The target is a bacterial mRNA interferase, an enzyme that cleaves messenger RNA. Its binding site spans several strands and their neighboring loops, with hydrophobic side chains flanked by charged ones.

Target sequence: MRRGEIWLARLNPNTGAEAGKVRPVLILLNDALLATGMSPVLCIPLTSKLYKNLAGLRIAIAPRGLLLKPCYAMPEQARALDRNRFGEGSLATLTNAEMAQVEKLFIAACGMAQYLIPQH

Starting minibinder, 94 residues: NRLQELLKEYKDNPEKRKETAKELEDLLASRKDDVEFLEDFGRVVQSFVVDRAMDGDLSEKEFDAFKKIMRQLKKFAKAIGAEEEFKKKFKFFN

Backbone model:
């Protein structure tokens, strides 16, 4: 398990607008912490559905690996999941460019957009 | 194709999923010595499961049912000498 990989995970129990069931999730926790065996693991759920009122909070992921159609990361739904919730292997991996887009929107969703402005 | 028909029936008929899963198991067992069929079965089932998961439609009970089917596929692959090939192909069902 490495940062930027997509795994199936069990998200239940969930409530209300929370993403649930078994879904692809993007691993967001850094590799140094992952290497220690840290649990829970910070991750972002994916969806194949794009609602227009949330389009500005979605990172598009083109088909790759076992993901055979487009999907979208939902950074506002970031969760810490225990390691026992994950399946047995990676379905796909994001590019560095895609991870940078995820990071930017996650930072913005946390109210930290001022950290996205380059400082020289 | 009987596999595609059963997976469509599984998706469309929630009340019959236990019965349809049994039919999938029986189909798999009927062709257990056919390596090409086992490969096609695994590929099609894997694609179906991932596609439902991407749509947010895959329940834990459904995921467990398909894990059981894929473990049986790997047992049949072992019986014909293809165990390591199939473990590499279908890792997320281990």
């Amino acid at each position: 398990m490495r940062r930027g990989e997509i795994w199936l995970a069990r998200l239940n129990p969930n409530t209300g607008a929370e993403a649930g069931k078994v879904r692809p999730v993007l691993i967001l926790l850094n590799d140094a912490l992952l290497a220690t065996g840290m649990s829970p693991v910070l991750c972002i759920p994916l969806t194949s559905k794009l609602y227009k009122n949330l389009a500005g909070l979605r990172i598009a992921i083109a088909p790759r690996g076992l993901l055979l159609k487009p999907c979208y990361a939902m950074p506002e739904q970031a969760r810490a999941l225990d390691r026992n919730r994950f399946g047995e292997g990676s379905l796909a991996t994001l590019t560095n460019a895609e991870m940078a887009q995820v990071e930017k929107l996650f930072i913005a969703a946390c109210g930290m957009a001022q950290y996205l402005i380059p400082q020289h | 194709n009987r596999l595609q028909e059963l997976l469509k029936e599984y998706k469309d008929n929630p009340e019959k999923r236990k019965e349809t899963a049994k039919e999938l198991e029986d189909l798999l067992a009927s062709r257990k010595d056919d390596v090409e069929f086992l490969e096609d079965f695994g590929r099609v089932v894997q694609s179906f499961v991932v596609d439902r998961a991407m749509d947010g439609d895959l329940s834990e009970k459904e995921f467990d049912a398909f894990k059981k089917i894929m473990r049986q596929l790997k047992k049949f692959a072992k019986a014909i000498g293809a165990e390591e090939e199939f473990k590499k192909k279908f890792k997320f069902f281990n």

Every structure and outcome here comes from a prediction model rather than a measurement, so real binding may differ.

At the start, binder helix 3 places M54 against target L67, K69 and C71, while binder D51 and D55 form salt bridges with that lysine. On helix 4, binder F63 rests on target L8, R10 and V22. In the tail, binder F92 meets target L8, L66 and L91. Each step applies swaps to the reference, the best design so far, and is judged against it. Residues belong to the binder unless marked as the target's.

## Step 1: K91R, F93S

With K91R and F93S in the tail, predicted binding is improved. K91 only grazes target E88, whereas R91 lies against target G89 and hydrogen-bonds to the backbone of target S90. F93 has no stable partner, but S93 and N94 both gain backbone hydrogen bonds to target E88. These bonds may outweigh the lost contact between F92 and target L66. Both swaps enter the reference.

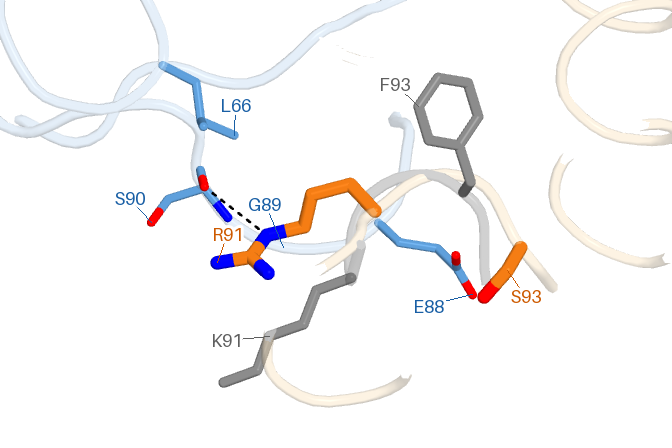
K91R and F93S beside target L66, E88, G89 and S90, with old side chains gray, new ones orange and target residues blue. Throughout, dashed lines are the polar contacts of just the one model drawn; only those that persist from model to model count as bonds in the text.

## Step 2: D51S, F90I, F92M

The D51S, F90I and F92M variant is predicted to bind far worse. S51 trades the salt bridge to target K69 for a hydrogen bond, and M92 gives up the aromatic ring's packing against target L8 and L91. Either loss could matter. Position 90, on helix 5, has no lasting contact before or after. The reference stands.

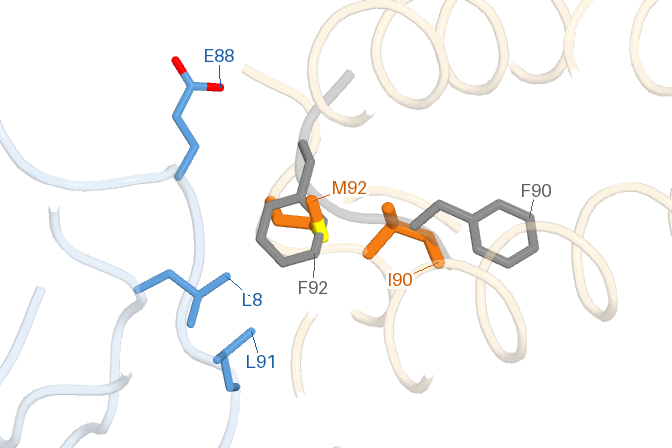
F92M and F90I with target L8, E88 and L91.

## Step 3: M54L, E60V, R91G

Together, M54L, E60V and R91G are expected to hurt greatly, so the set is dropped. L54 keeps the backbone bonds to target S48 and exchanges target L67 for P24. V60 touches target R10 and N12 but removes a negative charge beside the arginine. G91 loses the bond to target S90, and F92 leaves target L8 and L91, suggesting a looser tail.

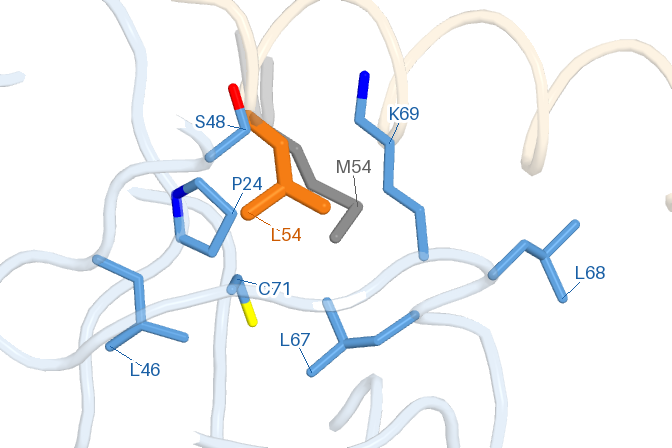
M54L among target P24, S48, L67, K69 and C71.

## Step 4: E60V, K89R, F92M

Combining E60V, K89R and F92M sharply reduces predicted binding. V60 again adds target N12, M92 loses the packing on target L8 and L91, and position 89 remains off the interface. The binder shifts, breaking hydrogen bonds from M54 and D55 to target S48 and from L58 to target V22. That disruption may explain the decline, and no swap is kept.

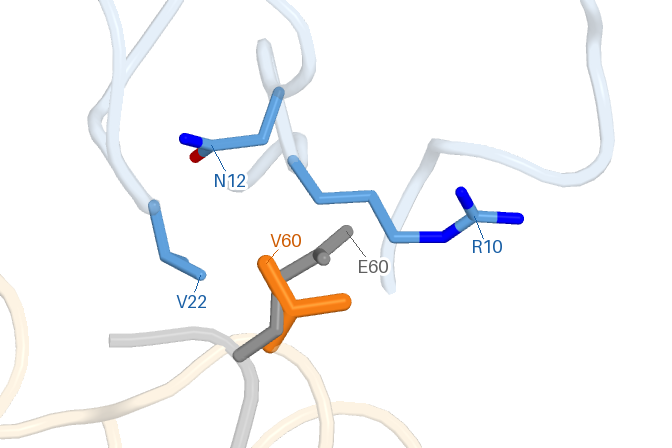
E60V beside target R10, N12 and V22.

## Step 5: V50A, M54L, R91G

The design with V50A, M54L and R91G outperforms the reference in silico. The smaller A50 still touches target L91, while L54 leaves target L67 and nestles among target P24, L46, T47, K69 and C71. More of helix 3 engages: R43 meets target L66, and Q46 and S47 hydrogen-bond to the backbones of target E88 and L66, respectively. G91 gives up the arginine's hydrogen bond, and F92 again leaves target L8 and L91.

This design differs from step 3 only in having A50 and E60 instead of valines. One reading is that alanine lets the helix settle closer. All three swaps join F93S in the new reference.

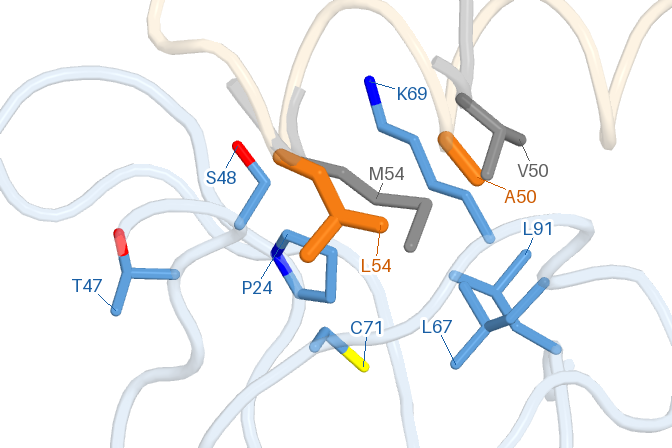
M54L and V50A with target P24, T47, K69, C71 and L91.

## Step 6: Q4E, E60V

After Q4E and E60V, predicted binding is essentially unchanged. Position 4, on helix 1, has no stable target contact, and either residue at 60 only skims target R10, N12 and V22. D64 loses its salt bridge to target R10, perhaps offset by a new bond from K67 to the backbone of target N84. The reference stays.

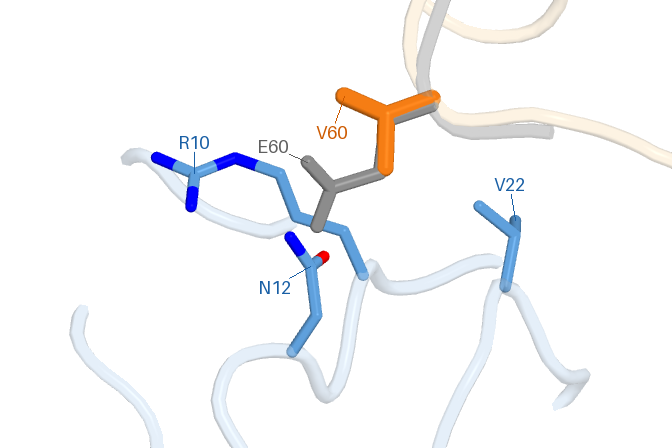
E60V near target R10, N12 and V22.

## Step 7: D51S, F92M

D51S with F92M is predicted to bind worse and is set aside. The short, neutral S51 loses both packing and the salt bridge with target K69, while M92 lets go of target E88. L54 also loses target L46, T47 and K69, so the cost may extend beyond the swapped positions.

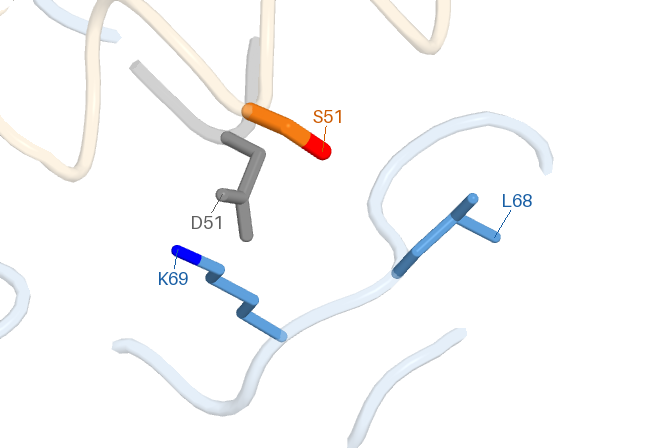
D51S beside target L68 and K69.

## Step 8: E60V, F92M

Pairing E60V with F92M reduces predicted binding, and neither is kept. V60 sits more firmly on target R10 and N12, but M92 merely brushes target G89 where F92 leans on target E88. Since E60V is tolerated in step 6, F92M is the likelier cause.

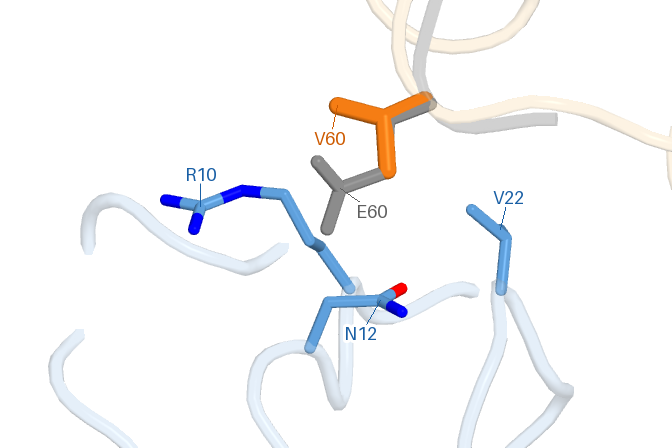
E60V with target R10, N12 and V22.

## Step 9: A50V, F90L

A50V plus F90L underperforms by a wide margin in silico. V50 adds contacts with target L66 and L67, yet R43, Q46 and S47 lose those gained in step 5, as though the branched side chain props the helix away. L90 also lacks the backbone bond that F90 makes with target S90 in the reference. The two effects cannot be separated, and the reference holds.

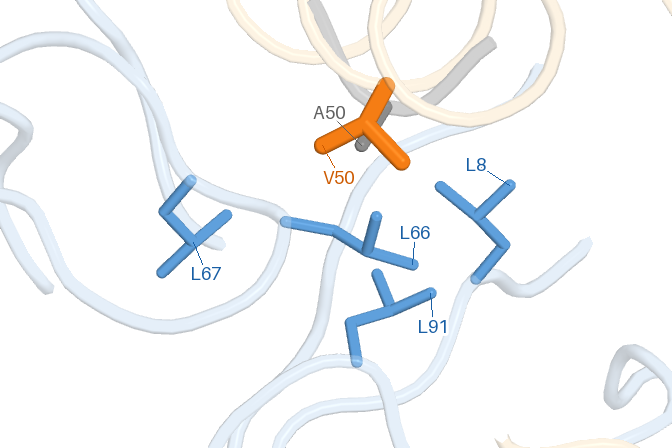
A50V among target L8, L66, L67 and L91.

## Step 10: G56N, L58S, F63W

With G56N, L58S and F63W, predicted binding is greatly reduced. In the loop after helix 3, N56 loses glycine's backbone bond to target K21, and S58 scarcely reaches target V22, leucine's packing partner. The larger W63 adds target A9 and F86, but D64 and K67 lose contacts nearby. Extra ring surface apparently cannot repay these losses, and the set is dropped.

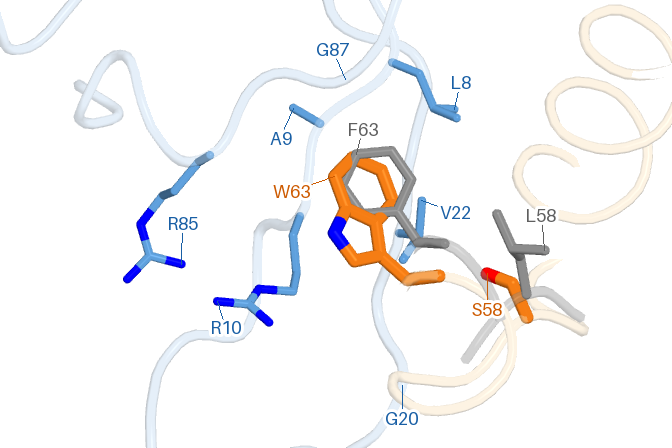
F63W and L58S with target L8, A9, R10, V22 and G87.

## Step 11: D51A, F63M

D51A and F63M together are expected to hurt substantially. Alanine cannot form the salt bridge with target K69. M63 retains target L8, R10 and V22 but misses target G87, and R43, Q46 and S47 lose contacts. Both the missing charge and the missing ring may contribute. Neither swap goes forward.

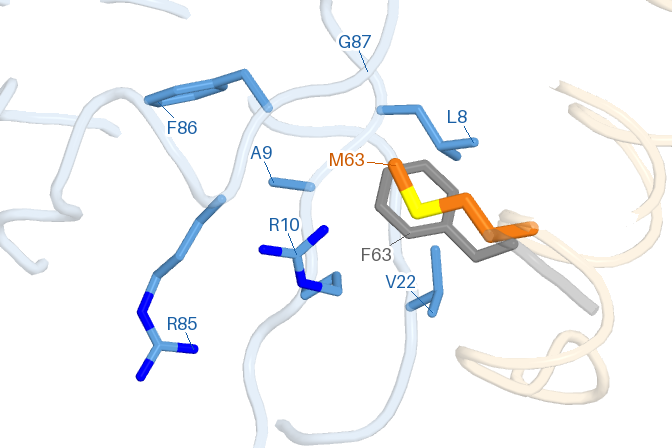
F63M beside target L8, R10, V22 and G87.

## Step 12: F63Y, D64I

The F63Y and D64I variant is predicted to bind much worse and is discarded. Y63 keeps target L8 and V22 but loses target R10 and G87, while I64 has no replacement for the salt bridge to target R10. That bridge also disappears in step 6 without penalty, which casts suspicion on tyrosine's added hydroxyl, though it is not tested alone.

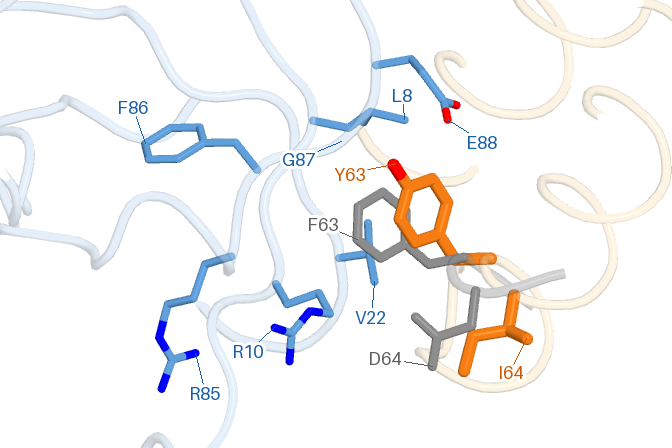
F63Y and D64I with target L8, R10, V22 and G87.

## Step 13: L54D, D55N

Introducing L54D and D55N reduces predicted binding severely. D54 gains a salt bridge with target K69 but forfeits leucine's packing and its backbone bonds to target S48. N55 offers only a hydrogen bond to target K69, where D55 pairs with that charge and bonds to target S48. A carboxylate seems a poor substitute for nonpolar bulk at 54. The reference remains.

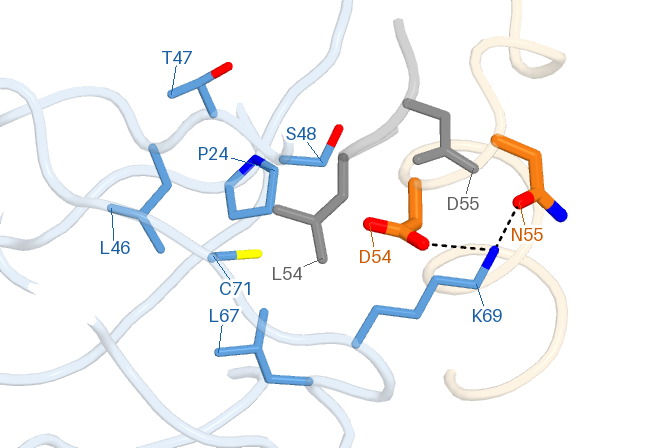
L54D and D55N among target P24, S48, K69 and C71.

## Step 14: R52M, E60V, F92M

The R52M, E60V and F92M combination underperforms in silico and is not adopted. Neither residue at 52 engages the target, V60 rests on target N12, and M92 has only a glancing contact with target E88. As in step 7, L54 loses target L46, T47 and K69, a possible source of the decline.

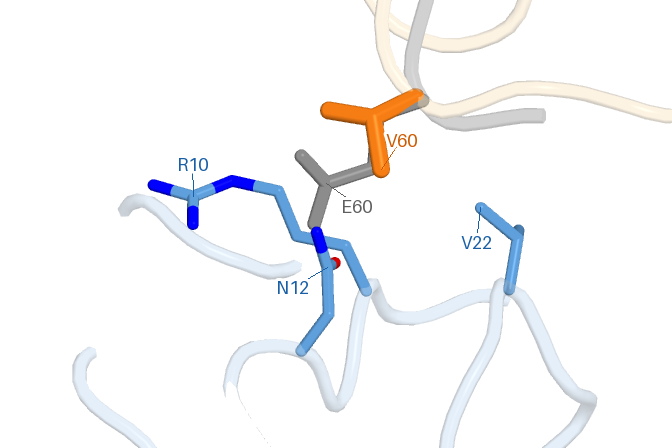
E60V alongside target R10, N12 and V22.

## Step 15: L54A, D55A

With L54A and D55A, the design is predicted to bind far worse. A54 preserves the backbone bonds to target S48, but of leucine's packing partners only target P24 remains. A55 loses the side-chain bonds to target S48 and K69. Backbone bonding alone appears insufficient here, so L54 and D55 stay.

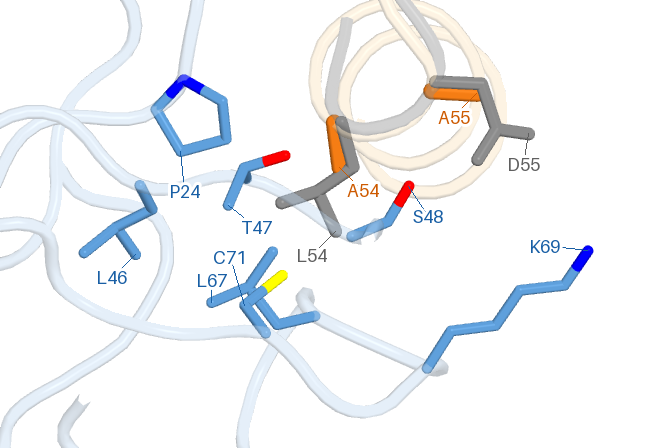
L54A and D55A with target P24, S48, K69 and C71.

## Step 16: A50L, D51Y, L54I

A50L, D51Y and L54I, all on helix 3, are jointly expected to hurt a great deal. L50 spreads onto target P24, L66 and L67, and Y51 lies on target L68 and K69 without a salt bridge. I54 gains target L67 but loses target L46, T47 and C71. R43, Q46 and S47 part from target L66, suggesting that the added bulk displaces the helix. None is retained.

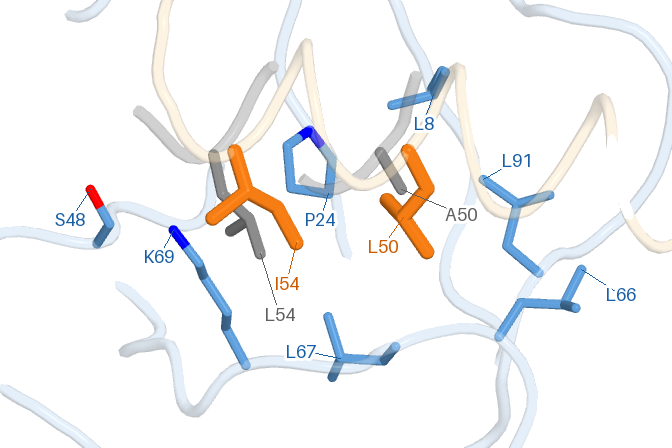
L54I and A50L among target P24, S48, L66, L67, K69 and L91.

## Step 17: A53K, L54Y

A53K with L54Y strongly underperforms in silico. K53, like alanine, makes only marginal contacts. Y54 hydrogen-bonds to the backbones of target L68 and K69, but loses target L46 and T47 and the backbone bonds to target S48. R43 and S47 also lose contacts, so the ring may be too large to seat as leucine does. The reference is kept.

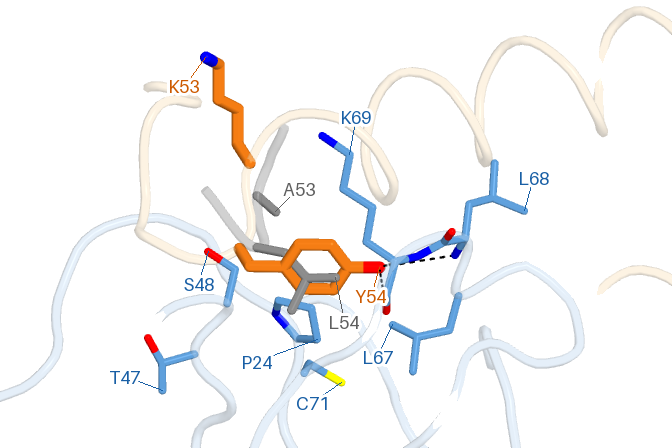
L54Y and A53K beside target P24, S48, L68, K69 and C71.

## Step 18: F63L, F92G

After F63L and F92G, predicted binding is heavily reduced. L63 holds target R10 and V22 but not target L8 or G87, and G92 has no side chain to lay on target E88. V49 and A50 also lose their packing, so removing both rings may loosen helix 3 too. Both phenylalanines stay.

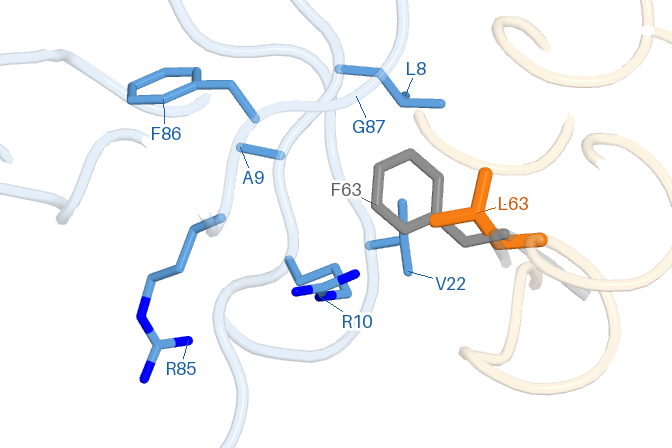
F63L with target L8, R10, V22 and G87.

## Step 19: E60V, K87F, F92M

The E60V, K87F and F92M variant is predicted to bind worse and is left behind. V60 touches target N12, position 87 stays off the interface, and M92 keeps the contact with target E88. The D64 salt bridge breaks, but it also does in step 6, so the contacts do not clearly explain this result.

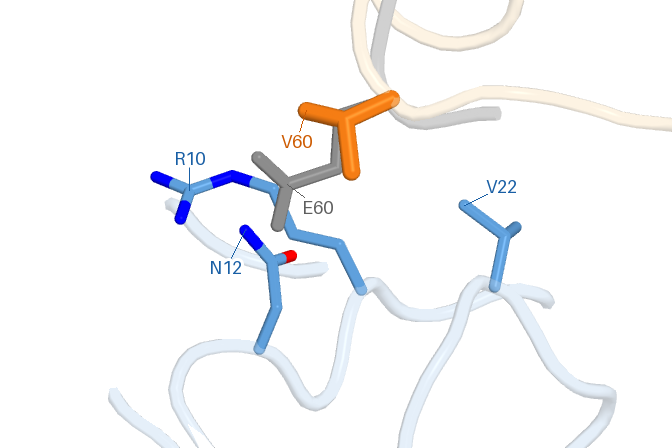
E60V next to target R10, N12 and V22.

## Final design

The best design overall comes from step 5 and carries V50A, M54L, K91G and F93S relative to the start. It is predicted to bind better than the starting design, and its interface is modelled with confidence.

Final sequence: NRLQELLKEYKDNPEKRKETAKELEDLLASRKDDVEFLEDFGRVVQSFVADRALDGDLSEKEFDAFKKIMRQLKKFAKAIGAEEEFKKKFGFSN

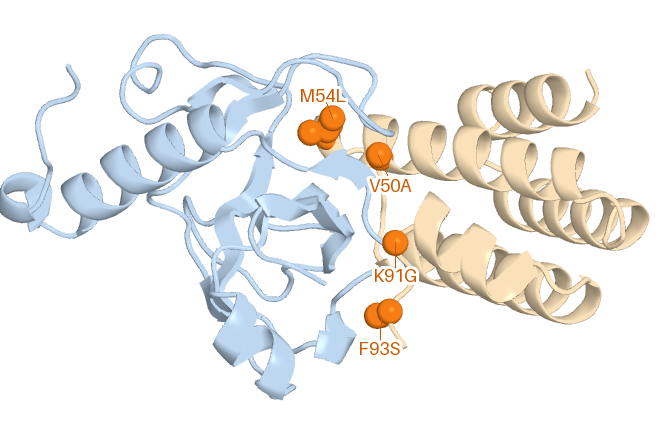
The whole final complex, with the target pale blue, the binder pale orange and side chains that differ from the start as orange spheres.

## What the predictions favor

Because swaps come in groups, preferences at single positions are inferences. The predictions favor a closely seated helix 3, with a small alanine at 50 against target L91 and a leucine at 54 among target P24, L46, T47, K69 and C71, its backbone bonded to target S48. They favor aspartates at 51 and 55 to pair with target K69, and phenylalanine at 63 across target L8, R10, V22 and G87. G56, L58, F90 and F92 support the edges, while position 60 appears more tolerant.

The changes to avoid are those found in designs predicted to bind worse: added bulk at 50, loss of charge at 51 or 55, and a tiny, charged, beta-branched or aromatic residue at 54. The same goes for replacing F63 or F92, even with another hydrophobic side chain.